The starting design was a 123-residue nanobody directed at a gammaproteobacterial ribosome hibernation-promoting factor of the HPF/YfiA family.

Target sequence: MDVTDALRDYVGEKLSRLERHFDKITNVQVIMEVEKLKQKIEATLRIAGGEIVANAEHEDMYAAIDLLIDKLDRQ

Starting nanobody: QVQLVESGGGLVQAGGSLRLSCAASESLFSFYYNGWFRQAPGPEREFVATIGKKLNAEYYRNSVKGRFTISRDNAKNTVYLQMNNMKPEDTAVYYCAAEGPRERGSGPSPRYWGQGTQVTVSS

Computed backbone of the complex, before any changes:
Amino acid sequence: MDVTDALRDYVGEKLSRLERHFDKITNVQVIMEVEKLKQKIEATLRIAGGEIVANAEHEDMYAAIDLLIDKLDRQ
Amino acid sequence: QVQLVESGGGLVQAGGSLRLSCAASESLFSFYYNGWFRQAPGPEREFVATIGKKLNAEYYRNSVKGRFTISRDNAKNTVYLQMNNMKPEDTAVYYCAAEGPRERGSGPSPRYWGQGTQVTVSS
């Protein structure tokens, strides 16, 4: 399965909520890998003073996204 | 007039580079996502890269990670795809797209396509 607009919308909505936790996110890069047994997502957030990177994987891509957001939120 | 016009396709040797450009009408450039899809011989167009207005977010399929870079020039309403270290499997017709994701949960996003530009990577 390729990346869908629904998945990109889900990621975008979750990431926009993170703007309240980080100072001046200037860019976000998202890499998505969809495989039968494992869904992977990686995000790199460009912020004032650096970059924050997190990744996650799960059998379900929406769950992988939720895990990713949790990791970013804890940083 | 509603238009997406691709340019920059062609023949390139494996390991080479091309840069695709997509000139968009102002209304389509204002869509939530602008980007690139491709269609090789086979059943479906495949997502390559998109760039969104929110957070200036760039989305890539894994197979082009580190090789392709999407960017945009807001002054020219133009989206670029820089393709480096190209491989024969990148051979496809590349389509510029504008996507409106405001219909999440209620139906497919509106999507507009350019005419396509052929990219061929020879070994």

All structures and binding effects described here, however plausible, were computed rather than measured. Residues are numbered sequentially along each chain, without an antibody numbering scheme.

The binder's CDR2 and the framework after it lay along a target strand, pairing backbone to backbone with target V28, V30 and M32. Binder L55 and Y59 reached between that strand and the neighbouring helix. Binder Y33 in CDR1, with E99 and S109 in CDR3, faced a charged stretch of that helix formed by target D5, R8 and D9.

## Variant 1: Y59K

After Y59K in CDR2, the binder showed a large loss in predicted affinity relative to the starting design. The tyrosine had rested against target R8, V11 and V30, whereas the variant could not be placed reliably. A lysine probably suited this site poorly, bringing positive charge beside valines and an arginine.

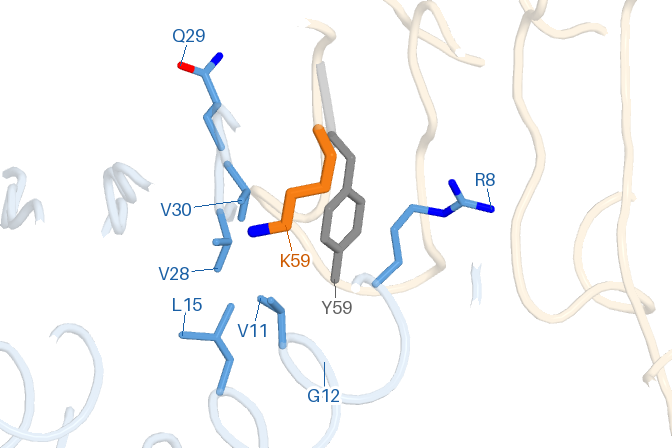
Y59K laid onto the earlier pose near target R8, V11 and V30, with the old side chain gray, the new one orange and target residues blue. Only one of the repeated predictions is pictured each time, with dashes for its possible hydrogen bonds; the text goes by what most predictions agree on, which may be fewer bonds.

## Variant 2: L55R/P101V

Under L55R/P101V, predicted affinity went down sharply, and no dependable pose emerged. L55 had nestled against target L15, E19 and V28, while P101 in CDR3 had no lasting contact. Arginine may have fitted that largely nonpolar patch badly, but neither swap was tested alone.

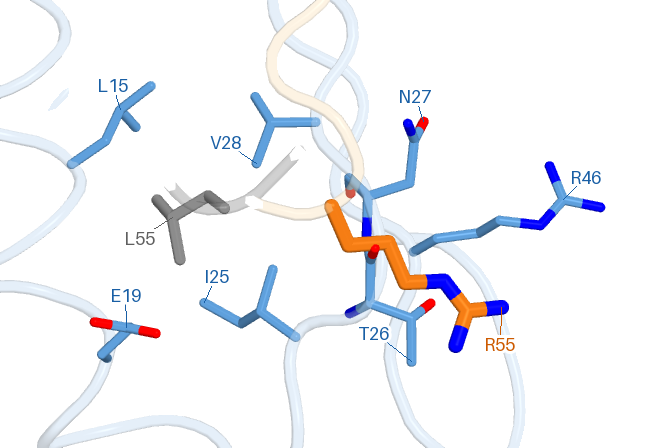
L55R laid onto the earlier pose, with target L15, E19, I25 and V28.

## Variant 3: A57W

A57W in CDR2 produced much looser predicted binding than the starting design. The alanine had only grazed target V28, and the variant had no trustworthy pose. The bulky indole may have lacked room between the target's strand and helix.

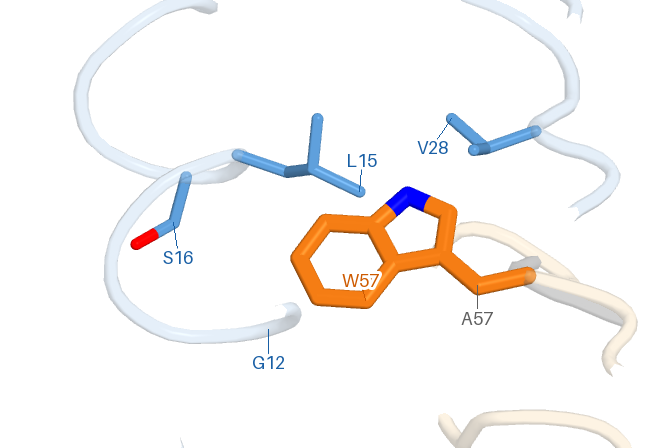
A57W laid onto the earlier pose, with target G12, L15, S16 and V28.

## Variant 4: A57T/E99K

The binder was modified through A57T/E99K, and its predicted affinity rose, making this the running best. The compact, branched threonine settled against target V28. Binder E99 had formed a salt bridge with target R8 but sat near the like charge of D5; lysine instead lay against D5 and formed a salt bridge with it.

Nearby, binder Y32 gained a hydrogen bond to target D9, binder Y33 moved its hydrogen bonding from R8 and D9 to D5, and binder S109 lost a bond to D5. Fuller packing and better charge matching could each have helped.

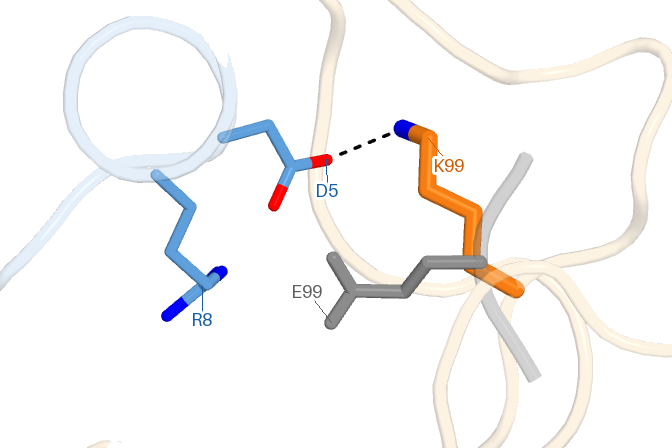
E99K beside target D5 and R8.

## Variant 5: G105A/S106K

After G105A/S106K in CDR3, predicted affinity was on a par with the running best, and the swaps were not kept. The original residues had hydrogen-bonded to target D9 through their backbones, while their replacements made no persistent contact. Those bonds apparently contributed little overall.

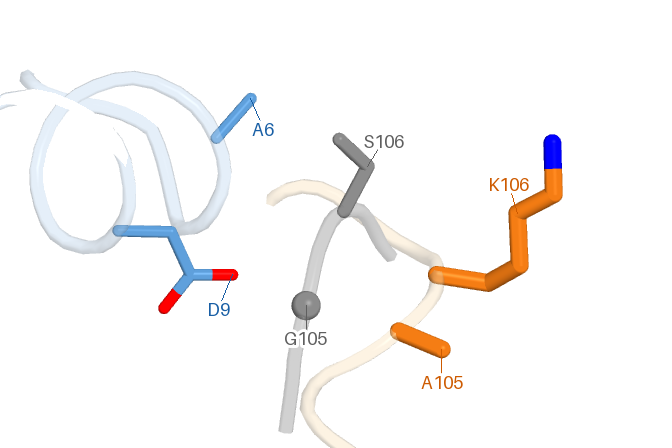
G105A and S106K with target A6 and D9.

## Variant 6: Y59F

Under Y59F, predicted affinity went up greatly, and the swap joined A57T/E99K in the running best. Removing the hydroxyl cost a hydrogen bond to the backbone of target R8. The ring still lay against R8, V11 and V30, and now touched V3 in place of M32.

The strand pairing also adjusted: binder Y60 and N62 lost their backbone bonds with target M32, while binder N56 bonded to the backbone of target T26. A buried hydroxyl must repay the cost of leaving water, and this valine-lined pocket probably preferred a plain aromatic ring.

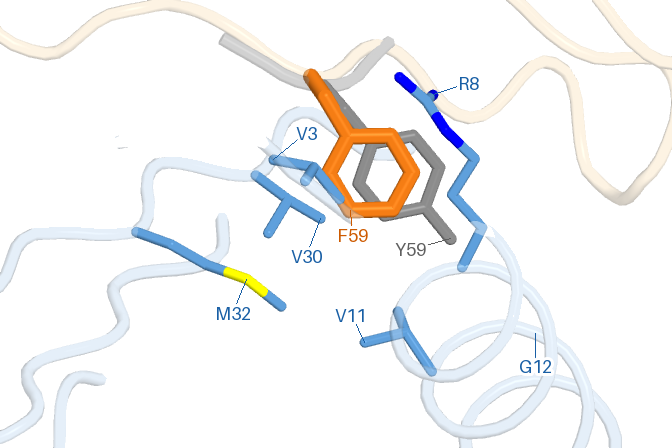
Y59F among target V3, R8, V11, V30 and M32.

## Variant 7: P110F

P110F in CDR3, compared with the running best, produced far looser modelled binding. The proline had made no regular contact, whereas phenylalanine leaned on target D5, a poor partner for a nonpolar ring. Hydrogen bonds from binder Y32 to target D9 and from binder T50 to target R8 disappeared. The rigid proline may also have maintained a useful loop shape.

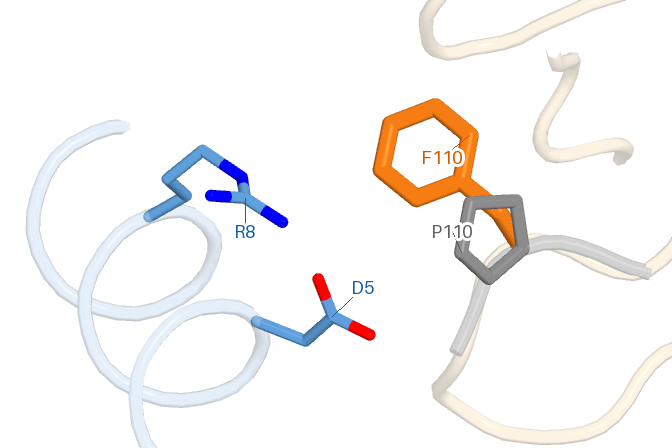
P110F near target D5 and R8, with the old binder laid onto the new pose.

## Variant 8: F59Y/P108G

With F59Y/P108G, the binder's predicted affinity fell steeply. The restored tyrosine regained its bond to the backbone of target R8 but left V3, and binder L55 lost its backbone pairing with target V28. G108 in CDR3 only brushed target D5. The result agreed with the earlier preference for phenylalanine, although the flexible glycine may have added to the loss.

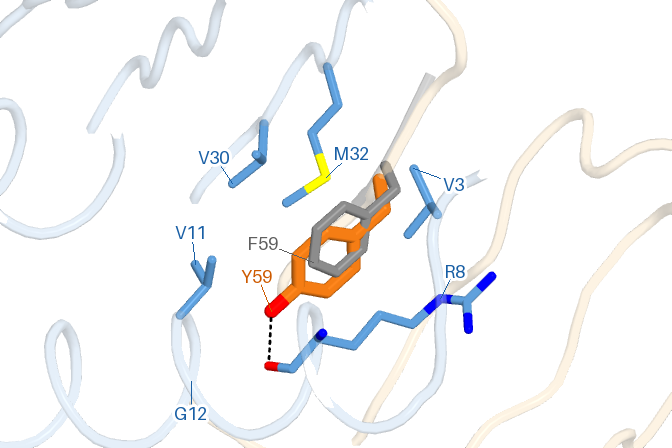
F59Y among target V3, R8, V11, V30 and M32.

## Variant 9: Y32S

After Y32S in CDR1, the binder roughly matched the running best in predicted affinity, and the tyrosine was retained. Y32 had lain against target D5 and R8 and hydrogen-bonded to D9 and the D5 backbone. Serine kept none of this, so the contacts did not explain the tolerance.

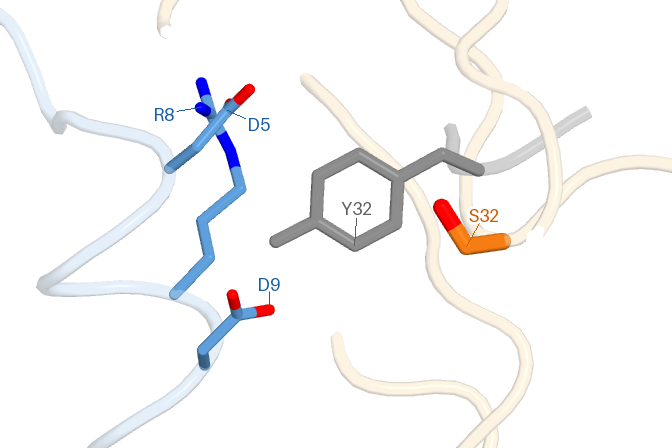
Y32S with target D5, R8 and D9.

## Variant 10: Y33A

Under Y33A, one position along CDR1, predicted affinity went down. The ring had rested on target R8, which alanine no longer reached. Binder F47 came into contact with that arginine, but binder T50 lost its hydrogen bond to it, and binder Y32 lost its bond to target D9. Y33 therefore seemed to support its neighbours' contacts too.

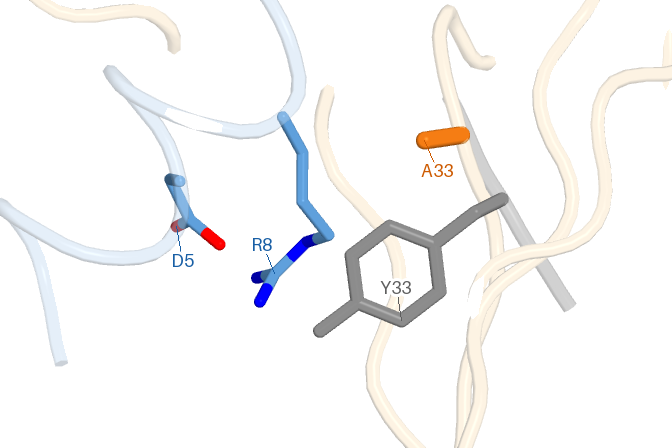
Y33A beside target D5 and R8.

## Variant 11: Y32S/Y33S

Y32S/Y33S gave much weaker predicted binding than the running best. Neither serine engaged the target, so the tyrosines' hold on D5, R8 and D9 was gone, and binder F59 also parted from target V3. Since Y32S alone had been tolerated, the likely cause was the loss of Y33, perhaps aggravated by removing the adjacent ring.

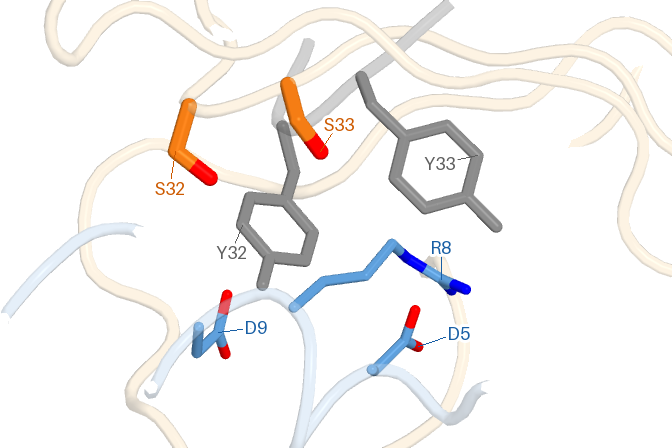
Y32S and Y33S with target D5, R8 and D9.

## Variant 12: P101R/S109G

CDR3 was modified through P101R/S109G, and computed affinity rose, so both swaps entered the running best. S109 had by then no stable contact, whereas glycine made a backbone hydrogen bond to target D5. Elsewhere, binder N62 came to rest against target E33.

R101, like the proline before it, found no steady partner. Glycine may have let the backbone turn toward D5, and arginine may have added longer-range attraction to the helix's acidic residues, but their effects were not separated.

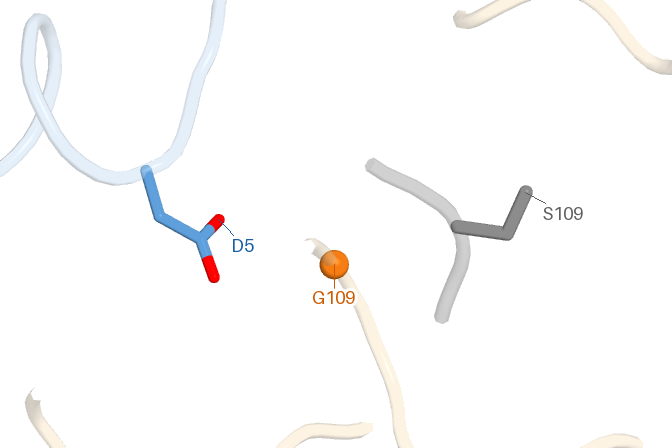
S109G beside target D5.

## Variant 13: Y33L

After Y33L, the binder showed a large predicted loss in affinity relative to the new running best. There, Y33 had hydrogen-bonded to target D5 and lain across D5 and R8. Leucine kept only the R8 contact, suggesting that nonpolar bulk could not replace a flat ring with a polar tip.

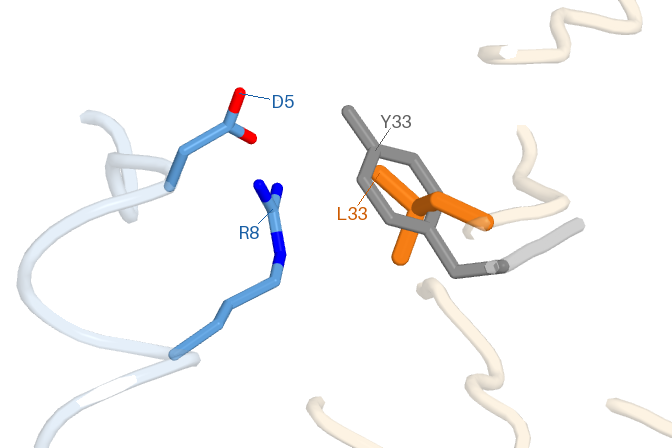
Y33L beside target D5 and R8.

## Variant 14: Y33A

Under Y33A, now in the design carrying P101R/S109G, predicted affinity dropped sharply. Alanine gave up the contacts with target D5 and R8, and binder Y32 and T50 again lost hydrogen bonds. The penalty exceeded that of the earlier Y33A, perhaps because the tyrosine now also engaged D5.

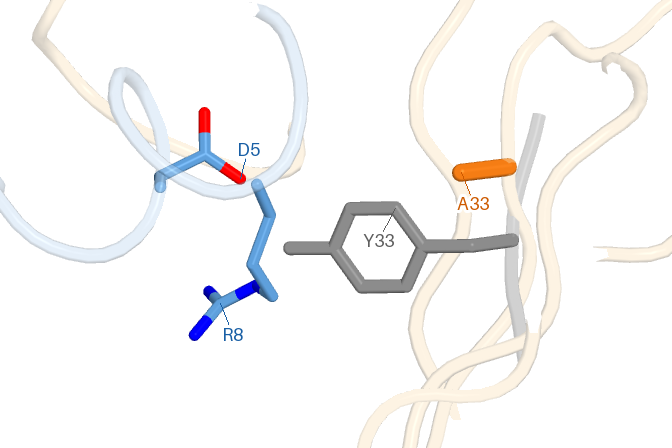
Y33A with target D5 and R8.

## Variant 15: Y33N/G109N

Y33N/G109N produced far looser predicted binding than the running best. N33 merely skimmed target D9, and N109 lacked glycine's backbone bond to target D5. A new salt bridge from binder K99 to target D9 did not compensate. Asparagine seemed too short to stand in for tyrosine, though either swap could have contributed.

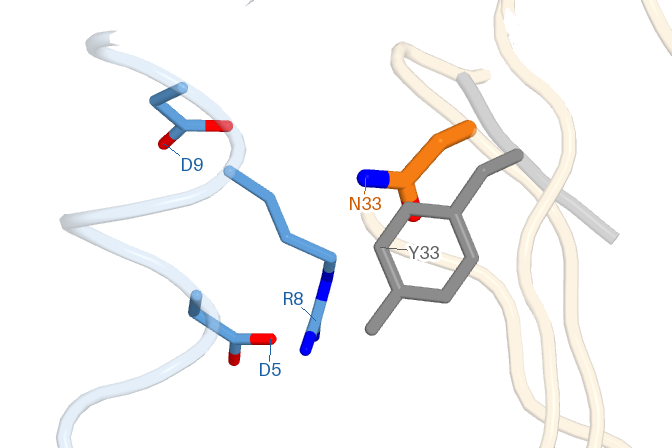
Y33N with target D5, R8 and D9.

## Variant 16: T50Y/F59L

With T50Y/F59L in CDR2, modelled affinity fell a long way. Y50 still hydrogen-bonded to target R8, as threonine had, and also pressed against V3 and R8. L59 touched target V30 and M32 but lost the ring's contacts with V3, R8 and V11. Leucine may have underfilled the pocket, or the larger Y50 may have crowded it.

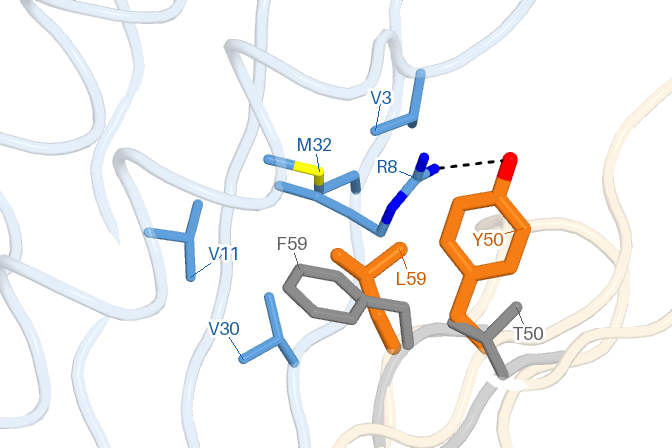
T50Y and F59L among target V3, R8, V11, V30 and M32.

## Variant 17: Y33L/L55K

After Y33L/L55K, predicted affinity lay far below that of the running best. L33 again retained only target R8. K55 formed a salt bridge with target E19 but surrendered leucine's contacts with L15, I25 and V28, including the backbone pairing. Y33L alone had been very costly, so the lysine's own effect was unclear, beyond its failure to rescue the design.

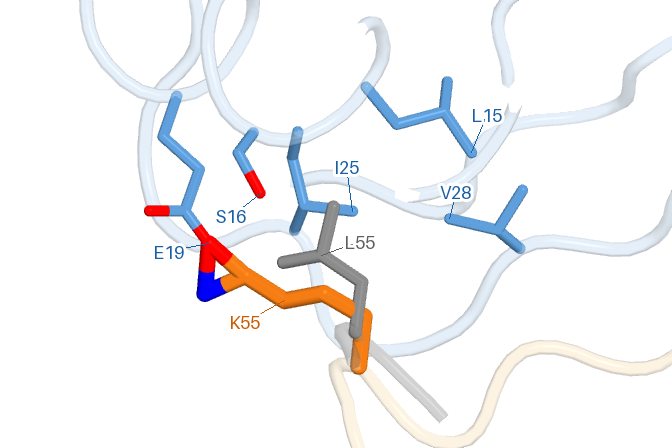
L55K with target L15, E19, I25 and V28.

## Variant 18: Y33S/K54S

Under Y33S/K54S, predicted affinity went down. S33 lost the tyrosine's hold on target D5 and R8, while S54 in CDR2 sat against target G12 as lysine had. Binder F47 picked up contacts with target D2 and R8, which may have softened the loss. Removal of Y33 was the likelier cause, although K54S was never tested alone.

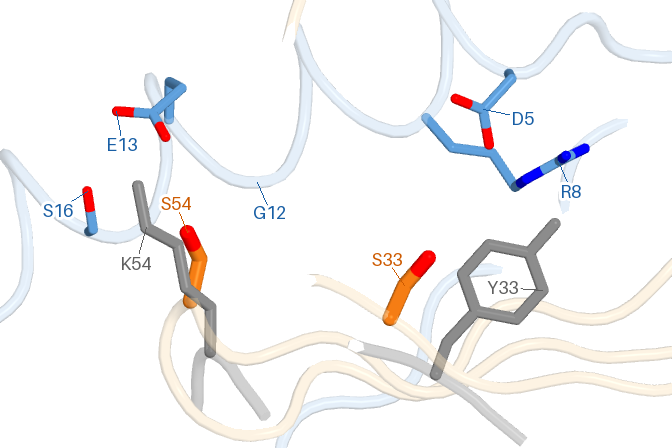
Y33S and K54S with target D5, R8, G12, E13 and S16.

## What the predictions favored

The best design overall was variant 12, carrying A57T/Y59F/E99K/P101R/S109G. It was predicted to bind far more tightly than the starting design, with a confidently modelled interface.

Final nanobody: QVQLVESGGGLVQAGGSLRLSCAASESLFSFYYNGWFRQAPGPEREFVATIGKKLNTEFYRNSVKGRFTISRDNAKNTVYLQMNNMKPEDTAVYYCAAKGRRERGSGPGPRYWGQGTQVTVSS

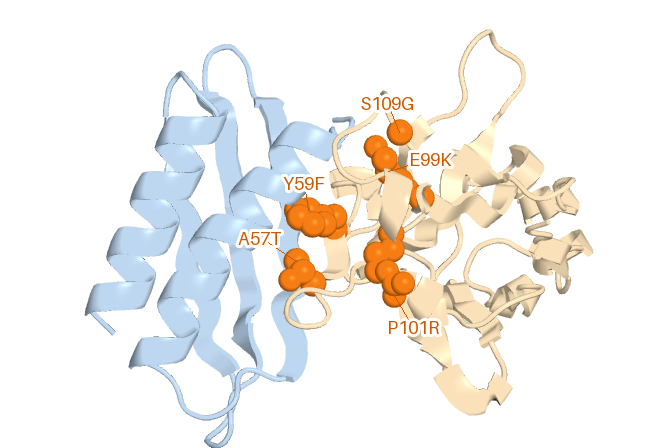
The whole final complex, with the target pale blue, the binder pale orange and side chains that differ from the start as orange spheres.

Along the target's strand, the predictions favored backbone pairing with V28 and V30, supported by well-fitted nonpolar side chains. The clearest preference was for phenylalanine at binder position 59, against target V3, R8, V11 and V30. Tyrosine and lysine fared much worse there, as did the variant containing leucine. Binder L55 covered target L15, I25 and V28, and position 57 accommodated threonine but not tryptophan. Salt bridges from framework R61 and K65 to target D2 and E42, respectively, flanked this region, though neither was probed.

On the target's helix, the predictions favored tyrosine at binder position 33, spanning target D5 and R8; every variant that replaced it lost predicted affinity. Positive side chains appeared to suit the acidic surroundings, with binder K99 meeting target D5 and binder R104 meeting target E13. Binder G109 offered its backbone to D5, although it and K99 were each introduced alongside another swap. Binder positions 32, 105 and 106 tolerated the swaps tried when Y33 was intact.

The predictions argued against charge or a hydroxyl at binder position 59, large rings at 57 or 110, and any shortening of Y33. Less directly, since other swaps came along, they also argued against trading L55 for a positively charged residue.